# A nanobody against a bacterial glutaredoxin

A loop tryptophan, next to a phenylalanine and with charged residues nearby, is the landmark of this site on glutaredoxin from Paeniglutamicibacter gangotriensis. The binder is a 117-residue nanobody.

Target: MQSPKEITLLVRPGCHLCSAAKKTVDEVTNRLGLTWESVDIDHDPGLLAQHSDEVPVLLVDGKVRDFWVIDPERLETLLTS

Starting binder: QVQLQESGGGLVEAGGSLRLSCLGSGLESIIDHLGWFRQAPGKEREFVASIYLDSGFTNYADSVKGRFTISRDNAKNTVYLQMSSLKPEDTAVYYCAGLDDDENMVWGQGTQVTVSS

Here is the predicted structure of the unmutated complex.
Amino acid sequence: MQSPKEITLLVRPGCHLCSAAKKTVDEVTNRLGLTWESVDIDHDPGLLAQHSDEVPVLLVDGKVRDFWVIDPERLETLLTS
Amino acid sequence: QVQLQESGGGLVEAGGSLRLSCLGSGLESIIDHLGWFRQAPGKEREFVASIYLDSGFTNYADSVKGRFTISRDNAKNTVYLQMSSLKPEDTAVYYCAGLDDDENMVWGQGTQVTVSS
């Protein structure tokens, strides 16, 4: 791994699973020295049309890799492989 | 294409048990994380439980922890929801769901669970 992965969590207001997912992503990325961003899809019509029913959605390098509840060990494996 | 079909719903007395099944087809095209949601009349659909098919790791909503168990049988392309200690509040249509590899949500048609007091 020579460059940082792009790590994005798609979220919506009122999404009760989203705060736990943010906490997991933040804890794992901090341990690995990686940065990440959250994106509120309510402000992006394309993302909202595609992902509104499935948040939170984890994207790594633009690809959906997990959603709803994110397991920290699986995420660490994903980010270090 | 991915298709999901629920079965096993019915009428049960409070304190009783039911086992729901979610039969999948085309699962080679699904992202590895399947789940159960439920929707009571007049309420938003809510997360119940989820499972990763490859590892078997599970997650549960707080309202069902200790009472519901999600499991899978990969040879049969089936995910199960074992529900125990059922309460009238568990009355809902239960849906199996996942994402296909085009990142579209796939839902089953739903199976009704009714818990009488």
């Amino acid at each position: 791994m020579q460059s940082p992965k792009e790590i994005t969590l798609l979220v919506r207001p009122g999404c009760h699973l989203c705060s736990a997912a943010k906490k997991t992503v933040d804890e794992v990325t901090n341990r690995l020295g990686l940065t990440w961003e959250s994106v509120d899809i309510d402000h992006d019509p394309g993302l909202l049309a595609q992902h509104s029913d499935e948040v939170p959605v984890l994207l790594v390098d633009g690809k959906v890799r997990d959603f709803w509840v994110i397991d920290p060990e699986r995420l660490e494996t994903l980010l270090t492989s | 294409q991915v298709q999901l079909q629920e079965s096993g719903g019915g009428l049960v007395e409070a304190g009783g048990s039911l086992r729901l099944s979610c039969l999948g087809s085309g699962l080679e095209s699904i992202i590895d994380h399947l789940g159960w949601f439920r929707q009571a009349p007049g309420k938003e659909r809510e997360f119940v439980a989820s499972i990763y098919l490859d590892s078997g790791f599970t997650n549960y909503a707080d309202s069902v922890k200790g009472r519901f168990t999600i499991s899978r049988d990969n040879a049969k392309n089936t995910v199960y929801l074992q529900m125990s200690s059922l309460k009238p509040e568990d009355t809902a249509v239960y849906y199996c769901a996942g994402l296909d590899d085009d990142e579209n949500m796939v839902w089953g048609q739903g199976t009704q669970v009714t818990v009488s007091s």

Structures and binding changes here come from computation, not laboratory measurement. Numbering is sequential along each chain, with no antibody scheme. Each variant makes one edit to the parent sequence, the best binder so far.

## 1. Isoleucine 31 to phenylalanine

Q: Does isoleucine 31 to phenylalanine leave binding intact?

A: Yes, predicted binding is essentially untouched. This CDR1 position keeps contact with target Phe67 and trades Val64 for Arg65. Binder Leu99 picks up Val64, while binder Tyr52 loses target Asp71. The changes appear to cancel, and the parent sequence stays.

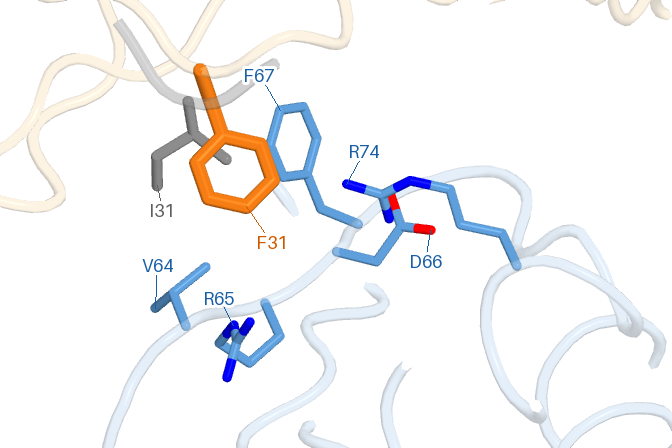
Isoleucine 31 (gray, old) to phenylalanine (orange, new), with target Val64, Arg65, Asp66, Phe67 and Arg74 in blue. Dashes in these pictures mark polar contacts in a single prediction; the description keeps to bonds found in a majority of the models.

## 2. Asparagine 104 to arginine

Q: Characterise the effect of asparagine 104 to arginine on binding.

A: Neutral: modelled binding is unaltered. The CDR3 asparagine has no consistent target contact here, and arginine only grazes target Glu54, forming no salt bridge. The edit is dropped.

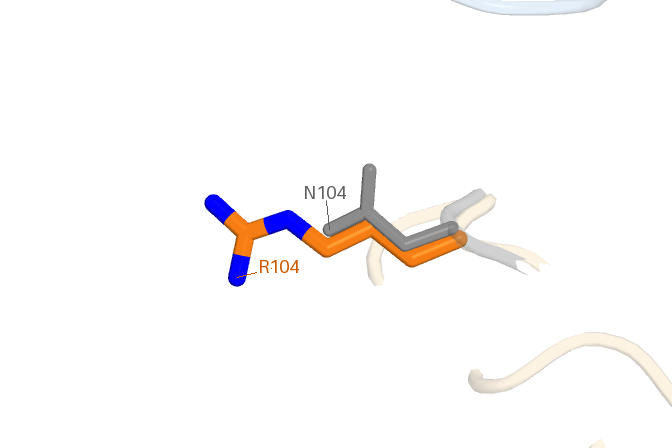
Asparagine 104 to arginine, with no target residue near enough to draw.

## 3. Tyrosine 52 to methionine

Q: Does tyrosine 52 to methionine make a better or a worse binder?

A: A worse one, by prediction. This CDR2 tyrosine hydrogen-bonds to target Asp66 and the backbone of Val69 and Asp71, and rests against Asp66, Asp71 and Arg74. Methionine has neither ring nor hydroxyl, and the variant cannot be placed reliably on the target. Tyrosine stays.

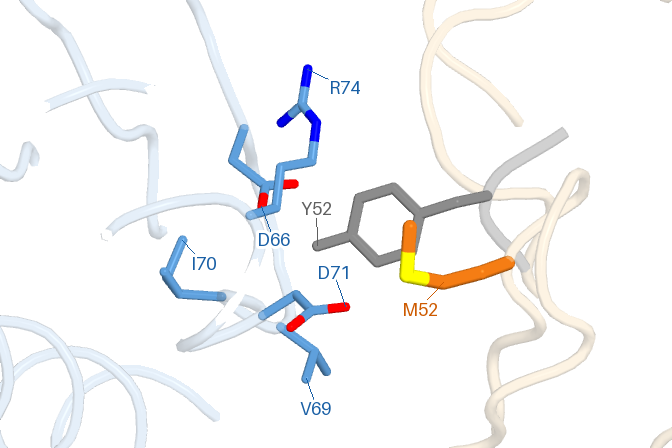
Tyrosine 52 to methionine, with target Asp66, Val69, Ile70, Asp71 and Arg74.

## 4. Aspartate 101 to leucine

Q: Does aspartate 101 to leucine tend to improve or spoil binding?

A: It is predicted to do neither. Neither side chain engages the target consistently from this CDR3 position, which probably explains why losing the charge matters little. The parent sequence stands.

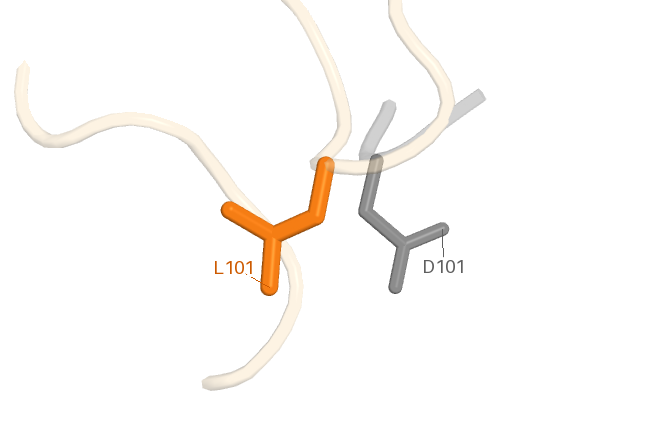
Aspartate 101 to leucine, with no target residue within drawing range.

## 5. Aspartate 32 to tyrosine

Q: Is it correct that aspartate 32 to tyrosine outperforms the parent sequence?

A: Incorrect; computed performance is on par. The CDR1 aspartate only brushes target Arg74. Tyrosine lies against Val64, Arg65, Phe67 and Arg74 and hydrogen-bonds to the Val64 backbone. However, binder Ile31 loses Val64 and Phe67, so one neighbour seems merely to replace another. The edit is not kept.

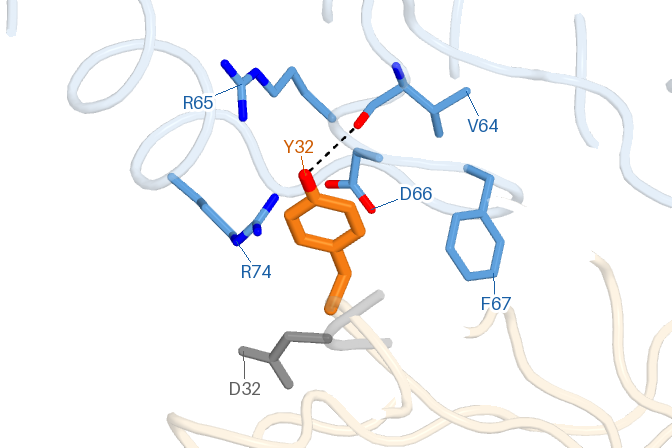
Aspartate 32 to tyrosine, with target Val64, Arg65, Asp66, Phe67 and Arg74.

## 6. Tyrosine 52 to valine

Q: For tyrosine 52 to valine, indicate the direction of any change in binding.

A: Downward: predicted binding deteriorates, again without a trustworthy bound arrangement. Short, branched valine fares poorly, as flexible methionine does, suggesting that hydrophobicity cannot replace tyrosine's reach and hydrogen bonding around target Asp66. Tyrosine stays.

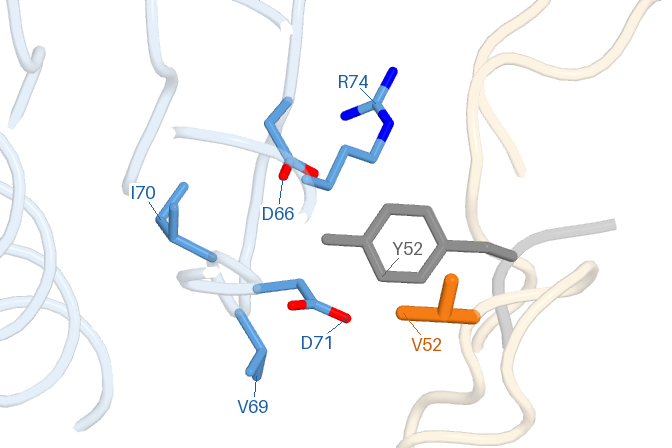
Tyrosine 52 to valine, with target Asp66, Val69, Ile70, Asp71 and Arg74.

## 7. Glutamate 103 to lysine

Q: Does glutamate 103 to lysine leave binding intact?

A: No, it impairs modelled binding. Lysine in CDR3 still touches target Val64 but loses glutamate's hydrogen bond to its backbone, plausibly because lysine cannot accept one. CDR1 suffers too: Ile31 leaves target Phe67, His33 loses its bond to target Asp66, and Asp32 comes near that like charge. The edit is dropped.

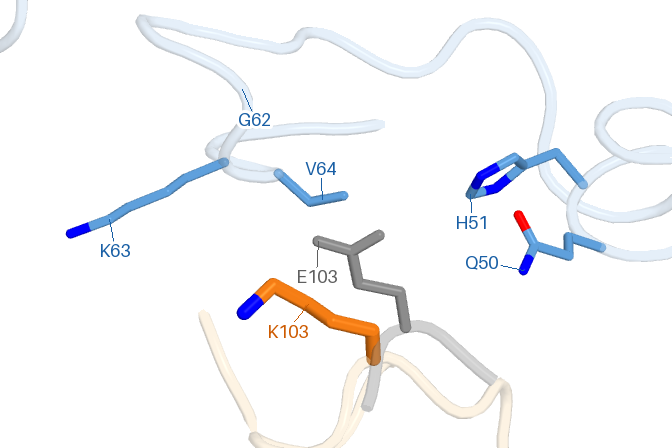
Glutamate 103 to lysine, with target Gln50, His51, Gly62, Lys63 and Val64.

## 8. Phenylalanine 57 to lysine

Q: Characterise the effect of phenylalanine 57 to lysine on binding.

A: Favourable: predicted binding improves. The CDR2 phenylalanine lies against target Asp71 without complementing its charge. Lysine preserves the contact and adds a salt bridge, the likely source of the gain. This variant becomes the parent sequence.

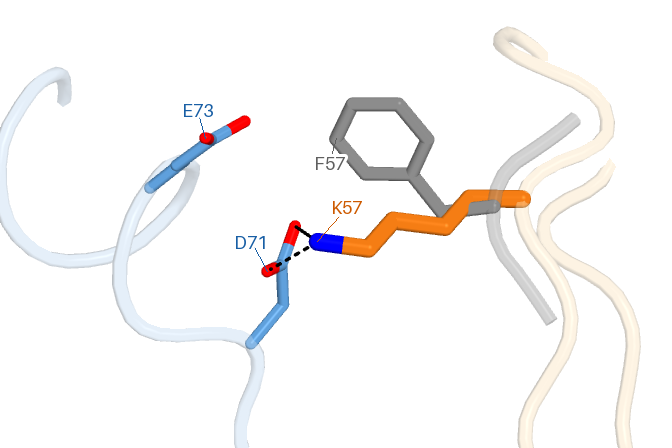
Phenylalanine 57 to lysine, with target Asp71 and Glu73.

## 9. Serine 50 to isoleucine

Q: Does serine 50 to isoleucine make a better or a worse binder?

A: The prediction is a worse binder. Serine, in CDR2, nestles against target Trp68; isoleucine meets Val69 instead. Binder Asp32 gains contact with target Arg74, but the larger, branched side chain seems to fit poorly beside the tryptophan. Serine stays.

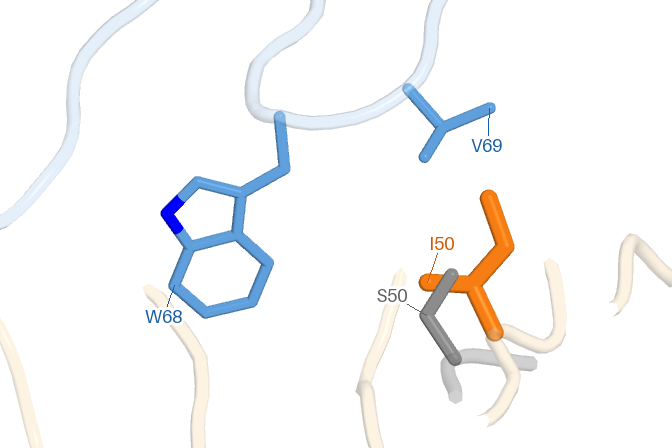
Serine 50 to isoleucine, with target Trp68 and Val69.

## 10. Leucine 99 to glutamate

Q: Does leucine 99 to glutamate tend to improve or spoil binding?

A: It tends to spoil computed binding. The CDR3 leucine touches target Glu54 and Phe67, whereas glutamate retains only Phe67. A carboxylate probably suits neither the aromatic ring nor the acidic neighbour. New links from binder Asp54 to target Arg74 and binder Trp107 to target Asp53 do not compensate, so leucine stays.

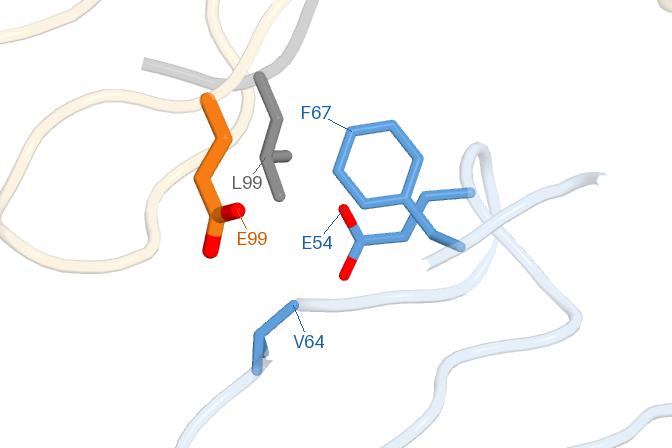
Leucine 99 to glutamate, with target Glu54, Val64 and Phe67.

## 11. Serine 55 to aspartate

Q: Is it correct that serine 55 to aspartate outperforms the parent sequence?

A: Correct; it is predicted to do so. The CDR2 serine has no regular partner, while aspartate forms a salt bridge with target Arg74, and neighbouring binder Asp54 gains one too. Arginine's broad guanidinium group can engage two carboxylates, which likely explains the benefit. The edit joins Lys57 in the parent sequence.

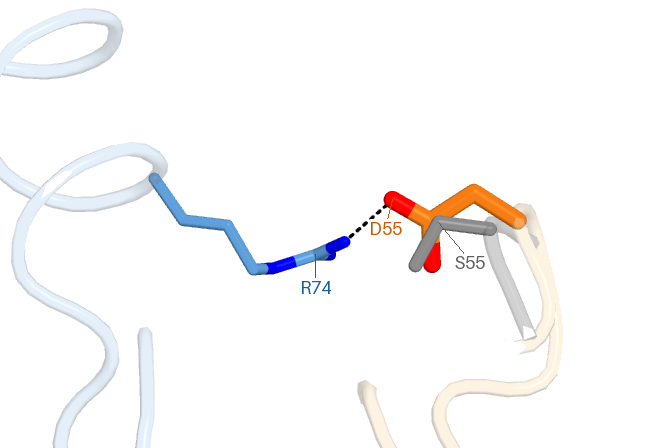
Serine 55 to aspartate, with target Arg74.

## 12. Glycine 35 to glutamate

Q: For glycine 35 to glutamate, indicate the direction of any change in binding.

A: Sharply downward in the prediction. Glycine, in CDR1, just skims target Trp68. Glutamate presses against Phe67 and Trp68 and brings negative charge near target Asp66. Binder His33 and Phe47 lose Trp68 and Ile31 loses Phe67, despite new contacts from binder Glu103, Met105 and Trp107. Crowding and repulsion may both contribute. Glycine stays.

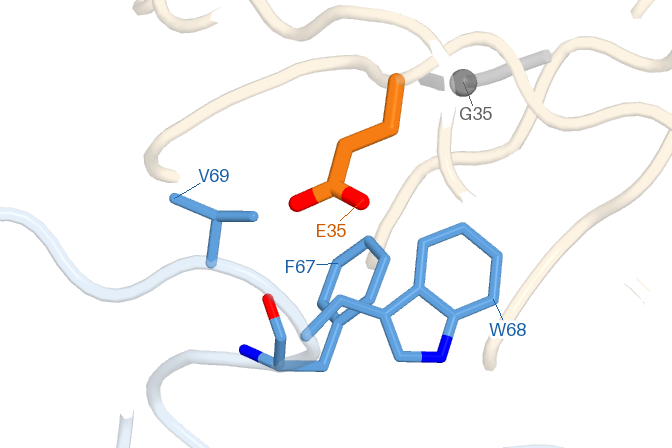
Glycine 35 to glutamate, with target Phe67, Trp68 and Val69.

## 13. Asparagine 59 to aspartate

Q: Does asparagine 59 to aspartate leave binding intact?

A: No, predicted binding is impaired. Both side chains touch target Val69 from CDR2, but a charge may be less welcome against that nonpolar surface. In CDR1, Ile31 loses target Phe67 and Asp32 loses a salt bridge to target Arg74; the local contacts do not explain why. The edit is dropped.

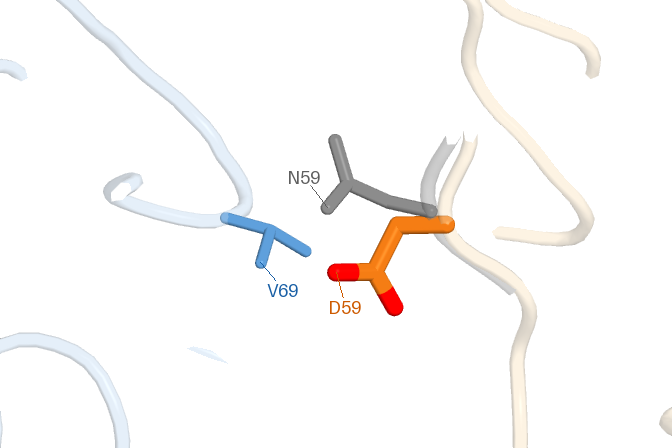
Asparagine 59 to aspartate, with target Val69.

## 14. Isoleucine 31 to phenylalanine

Q: Characterise the effect of isoleucine 31 to phenylalanine in the current parent sequence.

A: Unfavourable: modelled binding suffers. Isoleucine rests on target Phe67, but phenylalanine now only grazes Arg65, and binder Asp32 loses its bridge to target Arg74. In variant 1 the same edit keeps Phe67 and is neutral, so its effect seems to depend on the surrounding sequence. Isoleucine stays.

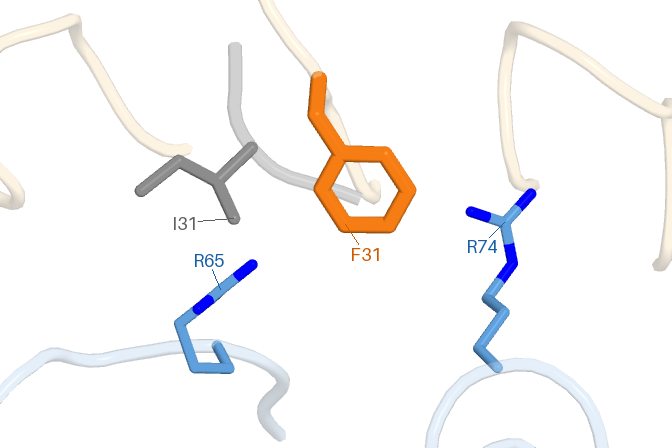
Isoleucine 31 to phenylalanine, with the old binder overlaid on the new pose, beside target Arg65 and Arg74.

## 15. Leucine 99 to glutamine

Q: Does leucine 99 to glutamine make a better or a worse binder?

A: A much worse one, as computed. Glutamine keeps target Phe67 and replaces packing against target Glu54 with a hydrogen bond. Binder Ile31 loses Phe67, and Asp32 loses its bridge to target Arg74. Since neutral glutamine and charged glutamate both do badly, the shared problem is probably the loss of leucine's nonpolar surface. Leucine stays.

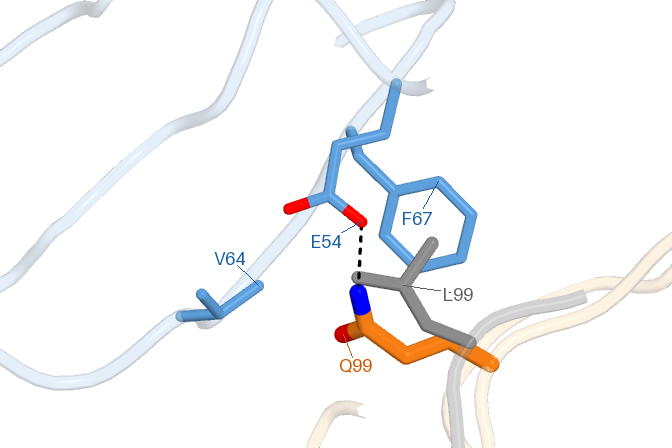
Leucine 99 to glutamine, with target Glu54, Val64 and Phe67.

## 16. Histidine 33 to lysine

Q: Does histidine 33 to lysine tend to improve or spoil binding?

A: It is predicted to improve it. Like the CDR1 histidine, lysine lies against target Phe67 and Trp68 and hydrogen-bonds to the Phe67 backbone. It adds a salt bridge to target Asp66 and a bond to the Val69 backbone, which binder Tyr52 gives up. A long hydrocarbon stem with a positive tip seems to suit this aromatic and acidic spot. The edit is kept.

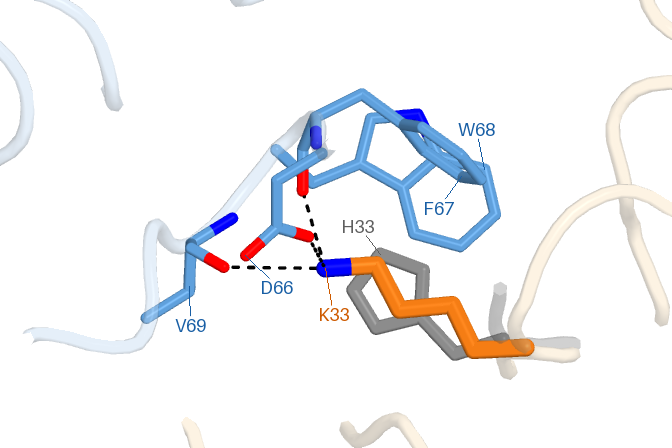
Histidine 33 to lysine, with target Asp66, Phe67, Trp68 and Val69.

## What this target wants

The best design carries Lys33, Asp55 and Lys57. Its predicted binding is far better than the starting binder's, and its interface is modelled with confidence.

Final binder: QVQLQESGGGLVEAGGSLRLSCLGSGLESIIDKLGWFRQAPGKEREFVASIYLDDGKTNYADSVKGRFTISRDNAKNTVYLQMSSLKPEDTAVYYCAGLDDDENMVWGQGTQVTVSS

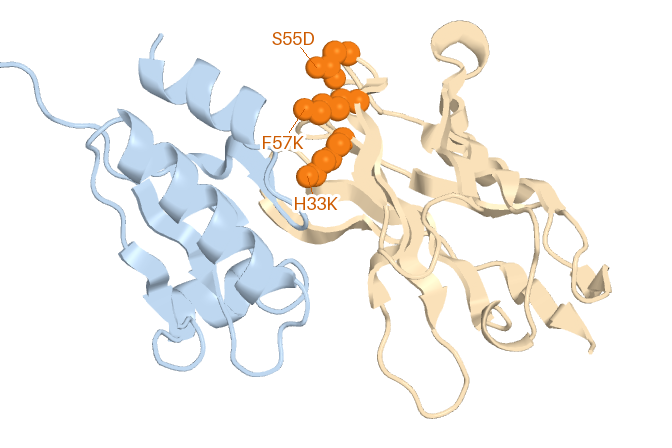
The final complex, with the target pale blue, the binder pale orange and the changed side chains as orange spheres.

The predictions favour a largely nonpolar cradle for target Phe67, Trp68 and Val69. Binder Ile31 and Leu99 meet Phe67, while Phe37, Phe47, Ala97, Leu99 and Met105 surround Trp68, with small Gly35 and Ser50 apparently leaving it room. Neutral Asn59 touches Val69.

Around this core, they favour complementary charges: binder Lys33 for target Asp66, Lys57 for target Asp71 and Glu73, and binder Asp54 and Asp55 for target Arg74. Binder Tyr52 seems to need its ring and hydroxyl, and Glu103, beside target His51 and Val64, is preferred to lysine.

They disfavour polar replacements for binder Leu99, aliphatic ones for Tyr52, acids at 35 or 59, and extra bulk at 50 or, in the later parent sequence, at 31. Added contacts alone, as with tyrosine at 32, bring no predicted gain.